# Mutating a minibinder against an FHA domain-containing protein

Target, an FHA domain-containing protein: MSIQLADYGDAQLERGIPGLEADNGPNSIVNRRNASTAEIDFGVAIAAGADADTAVLPSTGCRIIGLSVRHATMQADKSGNVSYAPKATIPVMEIGRLWAIPKDPVSPGDAVTTDATGALSTGGTIPVPGALWETPAAAGSIARVRINLLPSMPAASSTSKKTTSTQVE

Starting minibinder: SSSAEAEEYSERLFQRLYERFQDQLEREIEENGMLTYEDFNRHYEEFLRRYEREYRRYLRRQQ

In silico complex, binder last:
């Protein structure tokens, strides 16, 4: 399979390229169908939909299930889509590291939060559990997020300062 | 088949160049303290152009 670069388009370059995997290390990415009526951007928080195979944008009280991924290979993608349309398949990262654009300034170790658009930050009202910023960035720039939505608290080594690694209902 | 060989070459080339692109980003963060989206996009565009150039060179060698 050949990778087709002409389909990326200038619009993607102007908006930045959030959603790219930040390394080739171990990760967990699962496909979910966009069940919202809205387009969902790359590199944003994703909440569980009504069915196990679906995803929606976040809301108060939602269960965050990961971050939307833009694969650098763009397999079978024939155009420069800038978002995931309703009913499109979204690759959702549950565990891994991802490049994203914070709405507010962030520093390494800051907690990750989101809002109803899925946009990521550190001062918002909807936590993204198991995620933290790994690099510094000004608002609107790009930073790396590490996410692990299967958190555990080993009895012998629980020394984390973070309180946002709990499960989200 | 030569199509399968080209796909395998393409995937290995892309992966190798993608790793170098990521290493470049980390160096920029270490040197400059942070990474602007403008610099990120510049490096990404350079990576894509280099991939296209190298892949086309490979295809010309295969006729």

All structures and binding effects described here were predictions, not measurements.

## Mutant 1

Ile29Glu + Met34Arg was a poorer predicted binder than the starting design. The mutations put charges in place of hydrophobic side chains in helix 1 and the following loop. Neither sequence could be placed reliably on the target, so contacts offered no explanation. The starting design remained the parent.

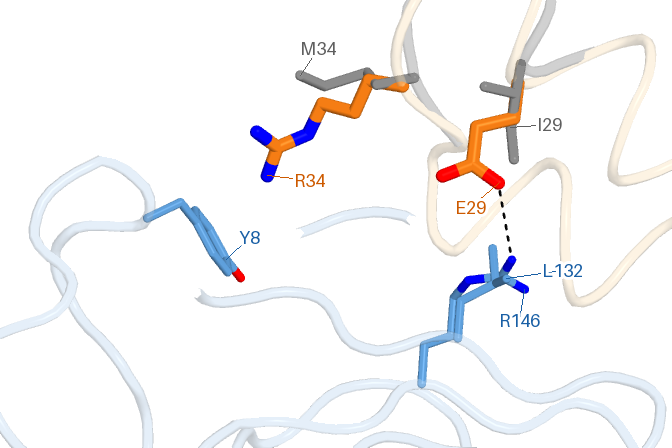
Ile29Glu + Met34Arg near target Tyr8, Leu132 and Arg146, with the old binder overlaid on the new pose, old side chains gray, new ones orange and target residues blue. Here and below, any dashes link polar atoms that lie close in one sampled model; only those that persist from model to model count as bonds in the text.

## Mutant 2

Tyr44Val + Tyr55Leu was predicted to diminish binding. Smaller aliphatic side chains replaced aromatic rings in helix 2. The binding position remained uncertain, leaving the cause unclear, and the pair was discarded.

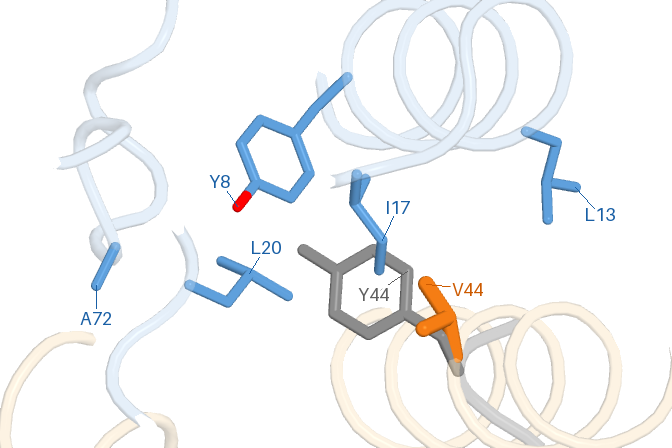
Tyr44Val with target Tyr8, Leu13, Ile17, Leu20 and Ala72.

## Mutant 3

Glu19Gln + Tyr51His was predicted to bind better and became the parent. A defined complex emerged: in helix 1, the now neutral Gln19 hydrogen-bonded to target Asn24, while in helix 2, His51 rested against target Met74. Contacts near opposite ends of the interface may have helped orient the binder, though either mutation could have been responsible.

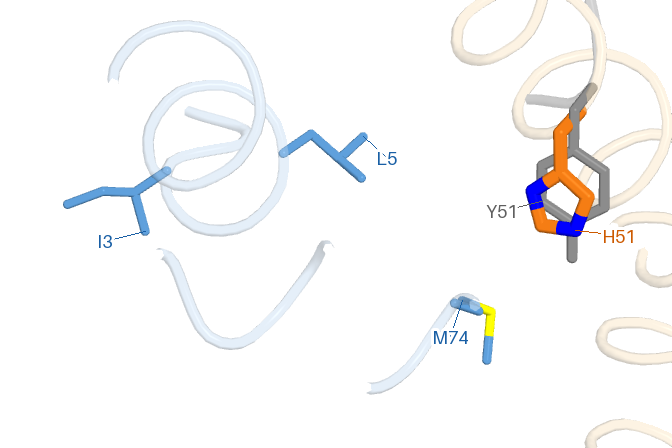
Tyr51His with target Ile3, Leu5 and Met74.

## Mutant 4

Gln22Asn + Met34Asn was a much better predicted binder, and both mutations were kept. In helix 1, the shorter Asn22 preserved contact with target Ala22 and a hydrogen bond to target Trp99, but bonded to the backbone of target Ala22 instead of Glu21. In the loop, Met34 had lain against target Pro136 and Ala137, whereas Asn34 hydrogen-bonded to target Ser141 and the Ala138 backbone.

Binder Ile29 now met target Pro136. Binder Leu35 left target Trp99 and paired backbone to backbone with target Ile142, while binder Leu35 and Tyr37 lost their bonds to target Ser141. Short amides apparently suited these polar groups, although their separate contributions were unknown.

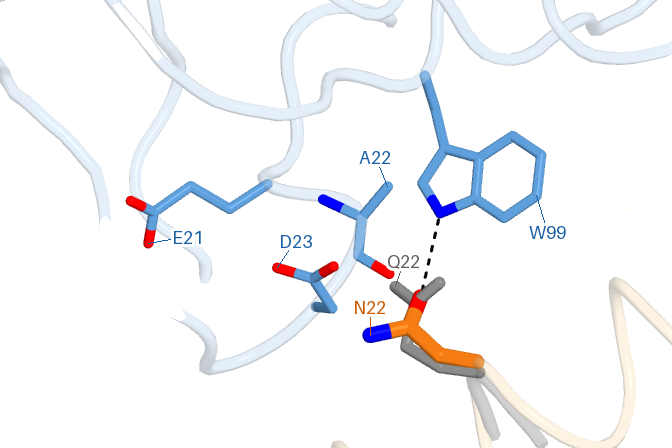
Gln22Asn with target Glu21, Ala22, Asp23 and Trp99.

## Mutant 5

With Ile29Phe + Glu45Lys, the design was predicted to bind far worse, and the parent was retained. Ile29 in helix 1 had nestled against target Trp99, Thr135 and Pro136, and Glu45 in helix 2 had grazed target Leu13. The mutant had no dependable binding position. The ring may have crowded its site, or the charge reversal may have been unfavorable.

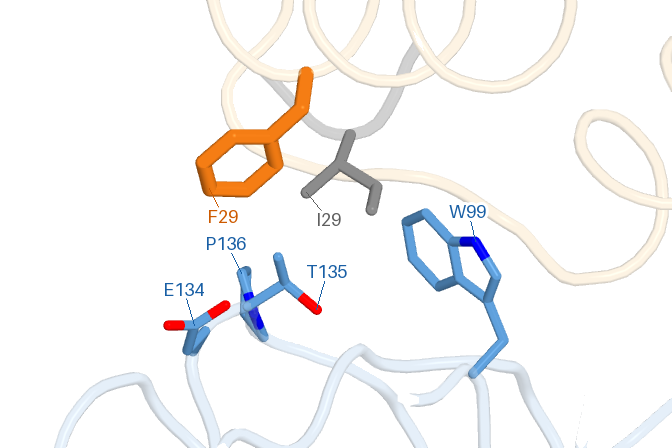
Ile29Phe with target Trp99, Glu134, Thr135 and Pro136.

## Mutant 6

Asn34Glu + Leu35Thr was predicted to diminish binding and was dropped. Glu34 lost the hydrogen bonds to target Ala138 and Ser141 and only brushed target Pro136. Unlike an amide, a carboxylate cannot donate a hydrogen bond. Thr35 gave up the backbone pairing and close packing with target Ile142, and binder Ile29 left target Pro136. New contacts from binder Asn22 to the target Glu21 backbone and binder Tyr44 to target Ile17 apparently could not compensate for the loosened loop.

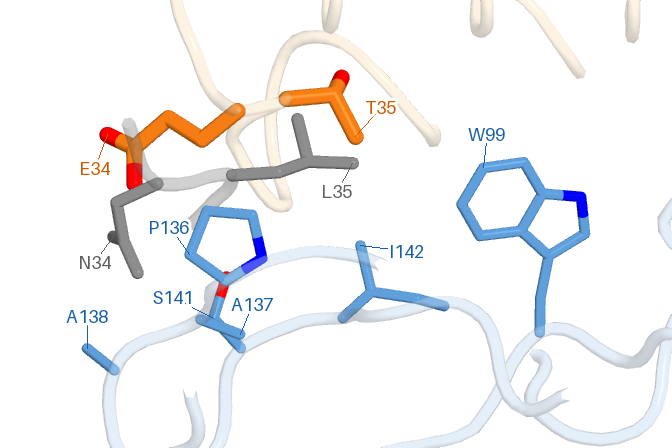
Asn34Glu + Leu35Thr with target Trp99, Pro136, Ala138, Ser141 and Ile142.

## Mutant 7

Gln15Asp + Leu25Val, both in helix 1, was predicted to boost binding and became the parent. Gln15 had only skimmed target Asn24, and Asp15 made no lasting contact. Val25 lay against target Trp99 as leucine had, so a smaller hydrophobic group seemed sufficient there. Binder Tyr37 lost contact with target Arg15. These changes did not account for the gain.

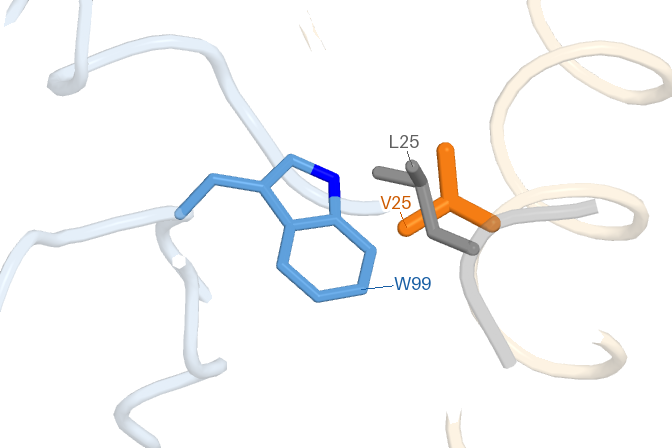
Leu25Val with target Trp99.

## Mutant 8

Glu26Trp + Phe40Leu was a far poorer predicted binder and was discarded. Glu26 in helix 1 had formed a salt bridge with target Arg144, and Phe40 in helix 2 had covered target Leu20, Trp99 and Ile142. The mutant could not be docked with certainty. Tryptophan could not supply the negative charge, and leucine probably covered less of the hydrophobic patch; either loss might have sufficed.

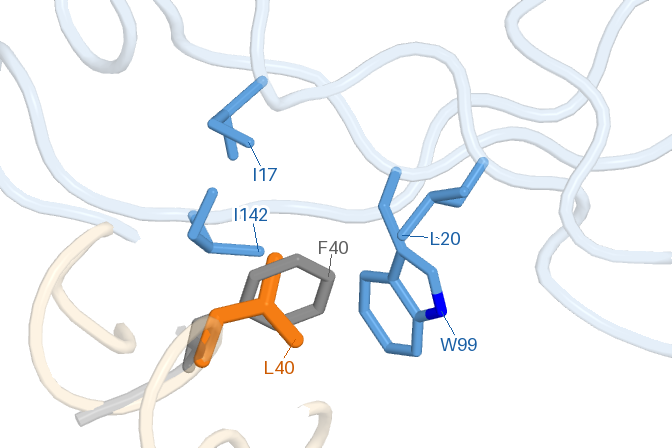
Phe40Leu, overlaid on the parent's pose, with target Ile17, Leu20, Trp99 and Ile142.

## Mutant 9

Leu35Arg + Arg49Ala was predicted to diminish binding sharply, so the parent stayed. No well-defined complex remained. Arg49 in helix 2 had lacked a persistent target partner, which made the loop mutation the likelier cause. Leu35 had bonded to target Ile142 through its backbone, and a charged side chain beside that hydrophobic residue may have disturbed the pairing.

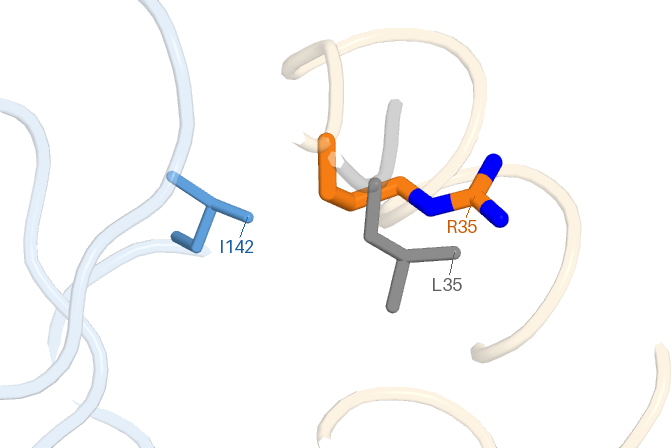
Leu35Arg with target Ile142.

## Mutant 10

Tyr18His + Glu26Lys, both in helix 1, was predicted to bind much worse and was not kept. Tyr18 had lain against target Glu21 and Ala72 and hydrogen-bonded to the Glu21 backbone, which the shorter histidine might not reach. Lys26 put a positive charge where glutamate had paired with target Arg144. The binder's placement became uncertain, as it had with Trp26, but neither mutant tested the salt bridge alone.

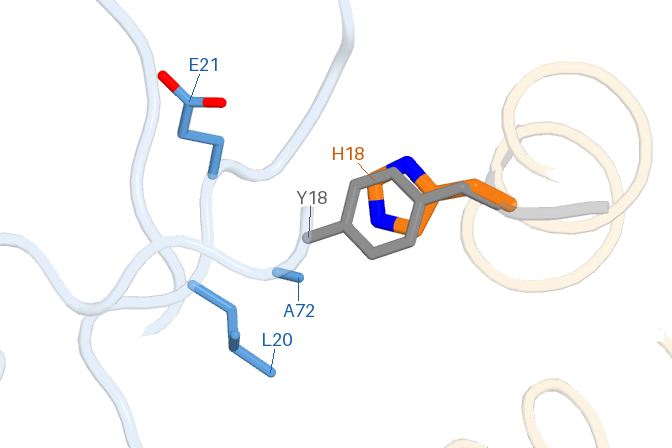
Tyr18His, overlaid on the parent's pose, with target Leu20, Glu21 and Ala72.

## Mutant 11

Asp15Tyr + Thr36Met was a poorer predicted binder, leaving the parent unchanged. Where Asp15 had no steady partner, Tyr15 reached target Met1 and bonded through its backbone to target Asn24. In the loop, Met36 brushed target Ser141 just as threonine had. The contacts did not explain the decline; adding them was no guarantee of improvement.

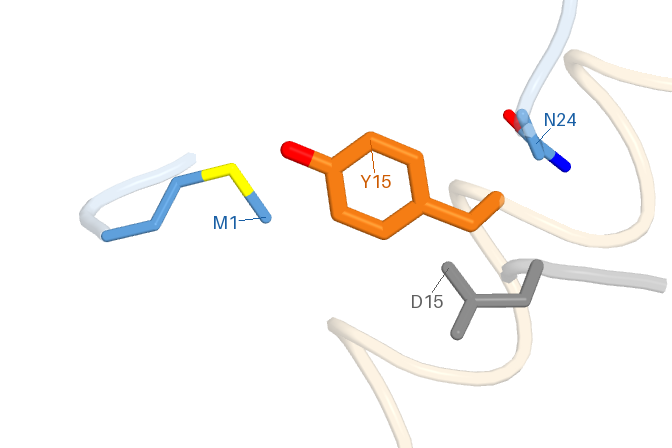
Asp15Tyr with target Met1 and Asn24.

## Mutant 12

Tyr37Asp + Leu48Asp, both in helix 2, was predicted to bind worse and was dropped. The binder shifted on the target. Tyr37 had lain against target Ile142; Asp37 touched target Arg15, Gly16 and Ile142 and hydrogen-bonded to the backbones of the latter two. Position 48 had no lasting contact before or after.

Binder Leu35, Phe40 and Asn41 gained contacts with target Trp99, Gly16 and Arg15, respectively. However, binder Ile29 left target Pro136, and binder Asn34 lost its bonds to target Ala138 and Ser141. The new arrangement probably cost more than it gained.

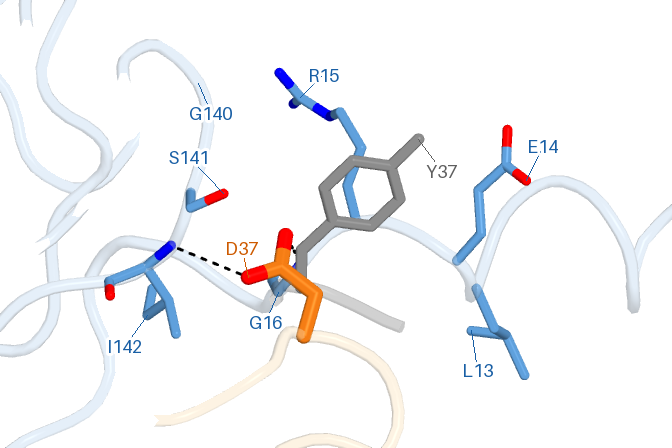
Tyr37Asp with target Arg15, Gly16, Ser141 and Ile142.

## Mutant 13

Leu35Asn + Glu45Met was a much poorer predicted binder and was rejected. The mutant had no trustworthy binding position. Glu45 had made no steady contact in this parent, so suspicion fell on the loop, where Leu35 had paired with the target Ile142 backbone. Asparagine, like threonine and arginine, may have been too polar to hold that arrangement.

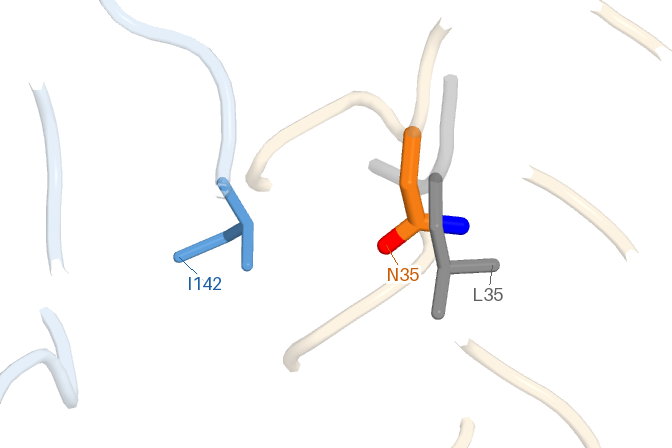
Leu35Asn with target Ile142.

## Mutant 14

Gln24Glu + Asn41Val was predicted to boost binding, making it the new parent. Position 24 in helix 1 stayed clear of the target. In helix 2, Asn41 had only grazed target Leu13 and Ile17, whereas Val41 settled against both. Binder Tyr37 left target Ile142, met target Glu14 and Pro18, and hydrogen-bonded to the target Leu13 backbone. Matching a nonpolar side chain to a nonpolar surface was the likeliest benefit, although Val41 was never tested alone.

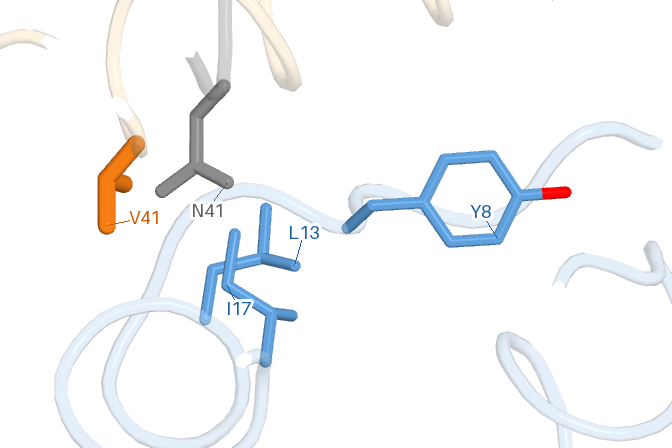
Asn41Val with target Tyr8, Leu13 and Ile17.

## Mutant 15

Tyr37Leu + Leu48Tyr was predicted to bind about as well as the parent, which was retained. Leu37 kept contact with target Glu14 and Ile101 but lost target Ile17 and Pro18, along with tyrosine's hydrogen bonds to the target Leu13 and Ile17 backbones. Leu48 had touched target Tyr8; Tyr48 instead met target Ala6 and Asp77, hydrogen-bonding to Asp77 and the target Thr73 backbone. Binder Val41 also reached target Glu14, and binder Tyr44 bonded to target Arg70. Gains and losses along helix 2 may have canceled.

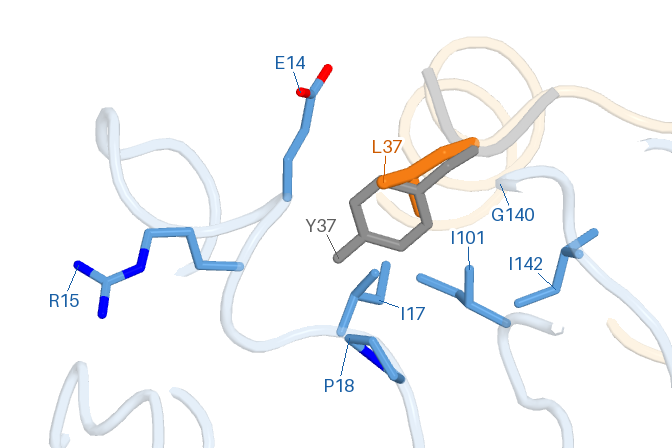
Tyr37Leu with target Glu14, Ile17, Pro18 and Ile101.

## Mutant 16

Leu35Met + Arg56Glu left predicted binding essentially unchanged and was not adopted. Met35 preserved both the backbone pairing and the packing with target Ile142, while position 56 in helix 2 had no lasting contact with either charge. Set beside the threonine, arginine and asparagine mutants, this suggested that position 35 needed a hydrophobic side chain, though not specifically leucine.

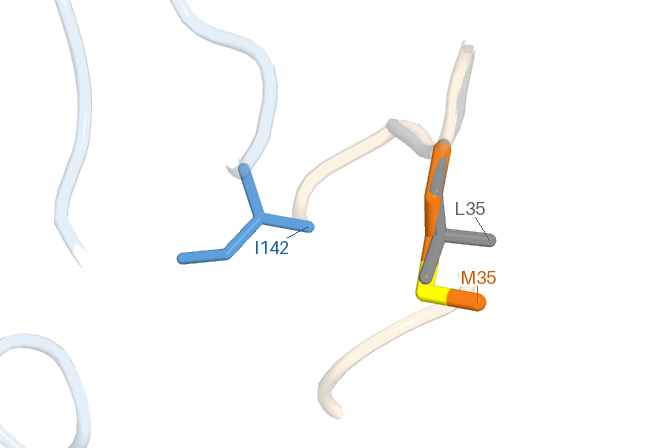
Leu35Met with target Ile142.

## The final design

Mutant 14 was the best design and a far better predicted binder than the start, with a well-defined modelled interface. It carried Gln15Asp + Glu19Gln + Gln22Asn + Gln24Glu + Leu25Val + Met34Asn + Asn41Val + Tyr51His.

Final sequence: SSSAEAEEYSERLFDRLYQRFNDEVEREIEENGNLTYEDFVRHYEEFLRRHEREYRRYLRRQQ

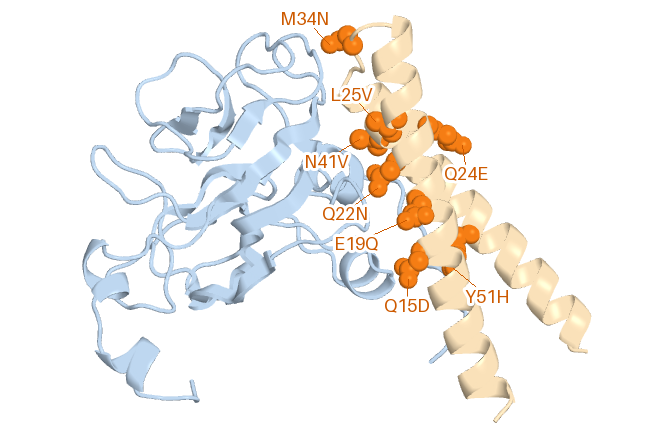
The final complex, with the target pale blue, the binder pale orange and side chains differing from the start as orange spheres.

## What the predictions favored

Because mutations came in pairs, each preference was an inference. The predictions favored hydrophobic cover for the target's nonpolar surface: binder Val25 and Ile29 on target Trp99, binder Phe40 over target Ile17, Leu20, Trp99 and Ile142, and binder Val41 on target Leu13 and Ile17. Binder Phe14 and His51 both contacted target Met74.

In the loop, they favored a short amide at binder position 34 for target Ala138 and Ser141, and leucine or methionine at 35 beside target Ile142. Other polar anchors were binder Asn22 for target Ala22 and Trp99, and an acid at 26 for target Arg144. Tyrosines combined packing with hydrogen bonding at binder positions 18, 37 and 44, bonding to target Glu21, Leu13 and Ile17, and Asp77, respectively, although leucine at 37 was tolerated alongside Tyr48.

The changes to avoid, each seen in poorer predicted binders, were polar side chains at binder position 35, charges at 34, loss of the acid at 26, a ring or charge at 29, aspartate at 37, and smaller side chains at 18, 40 or 44.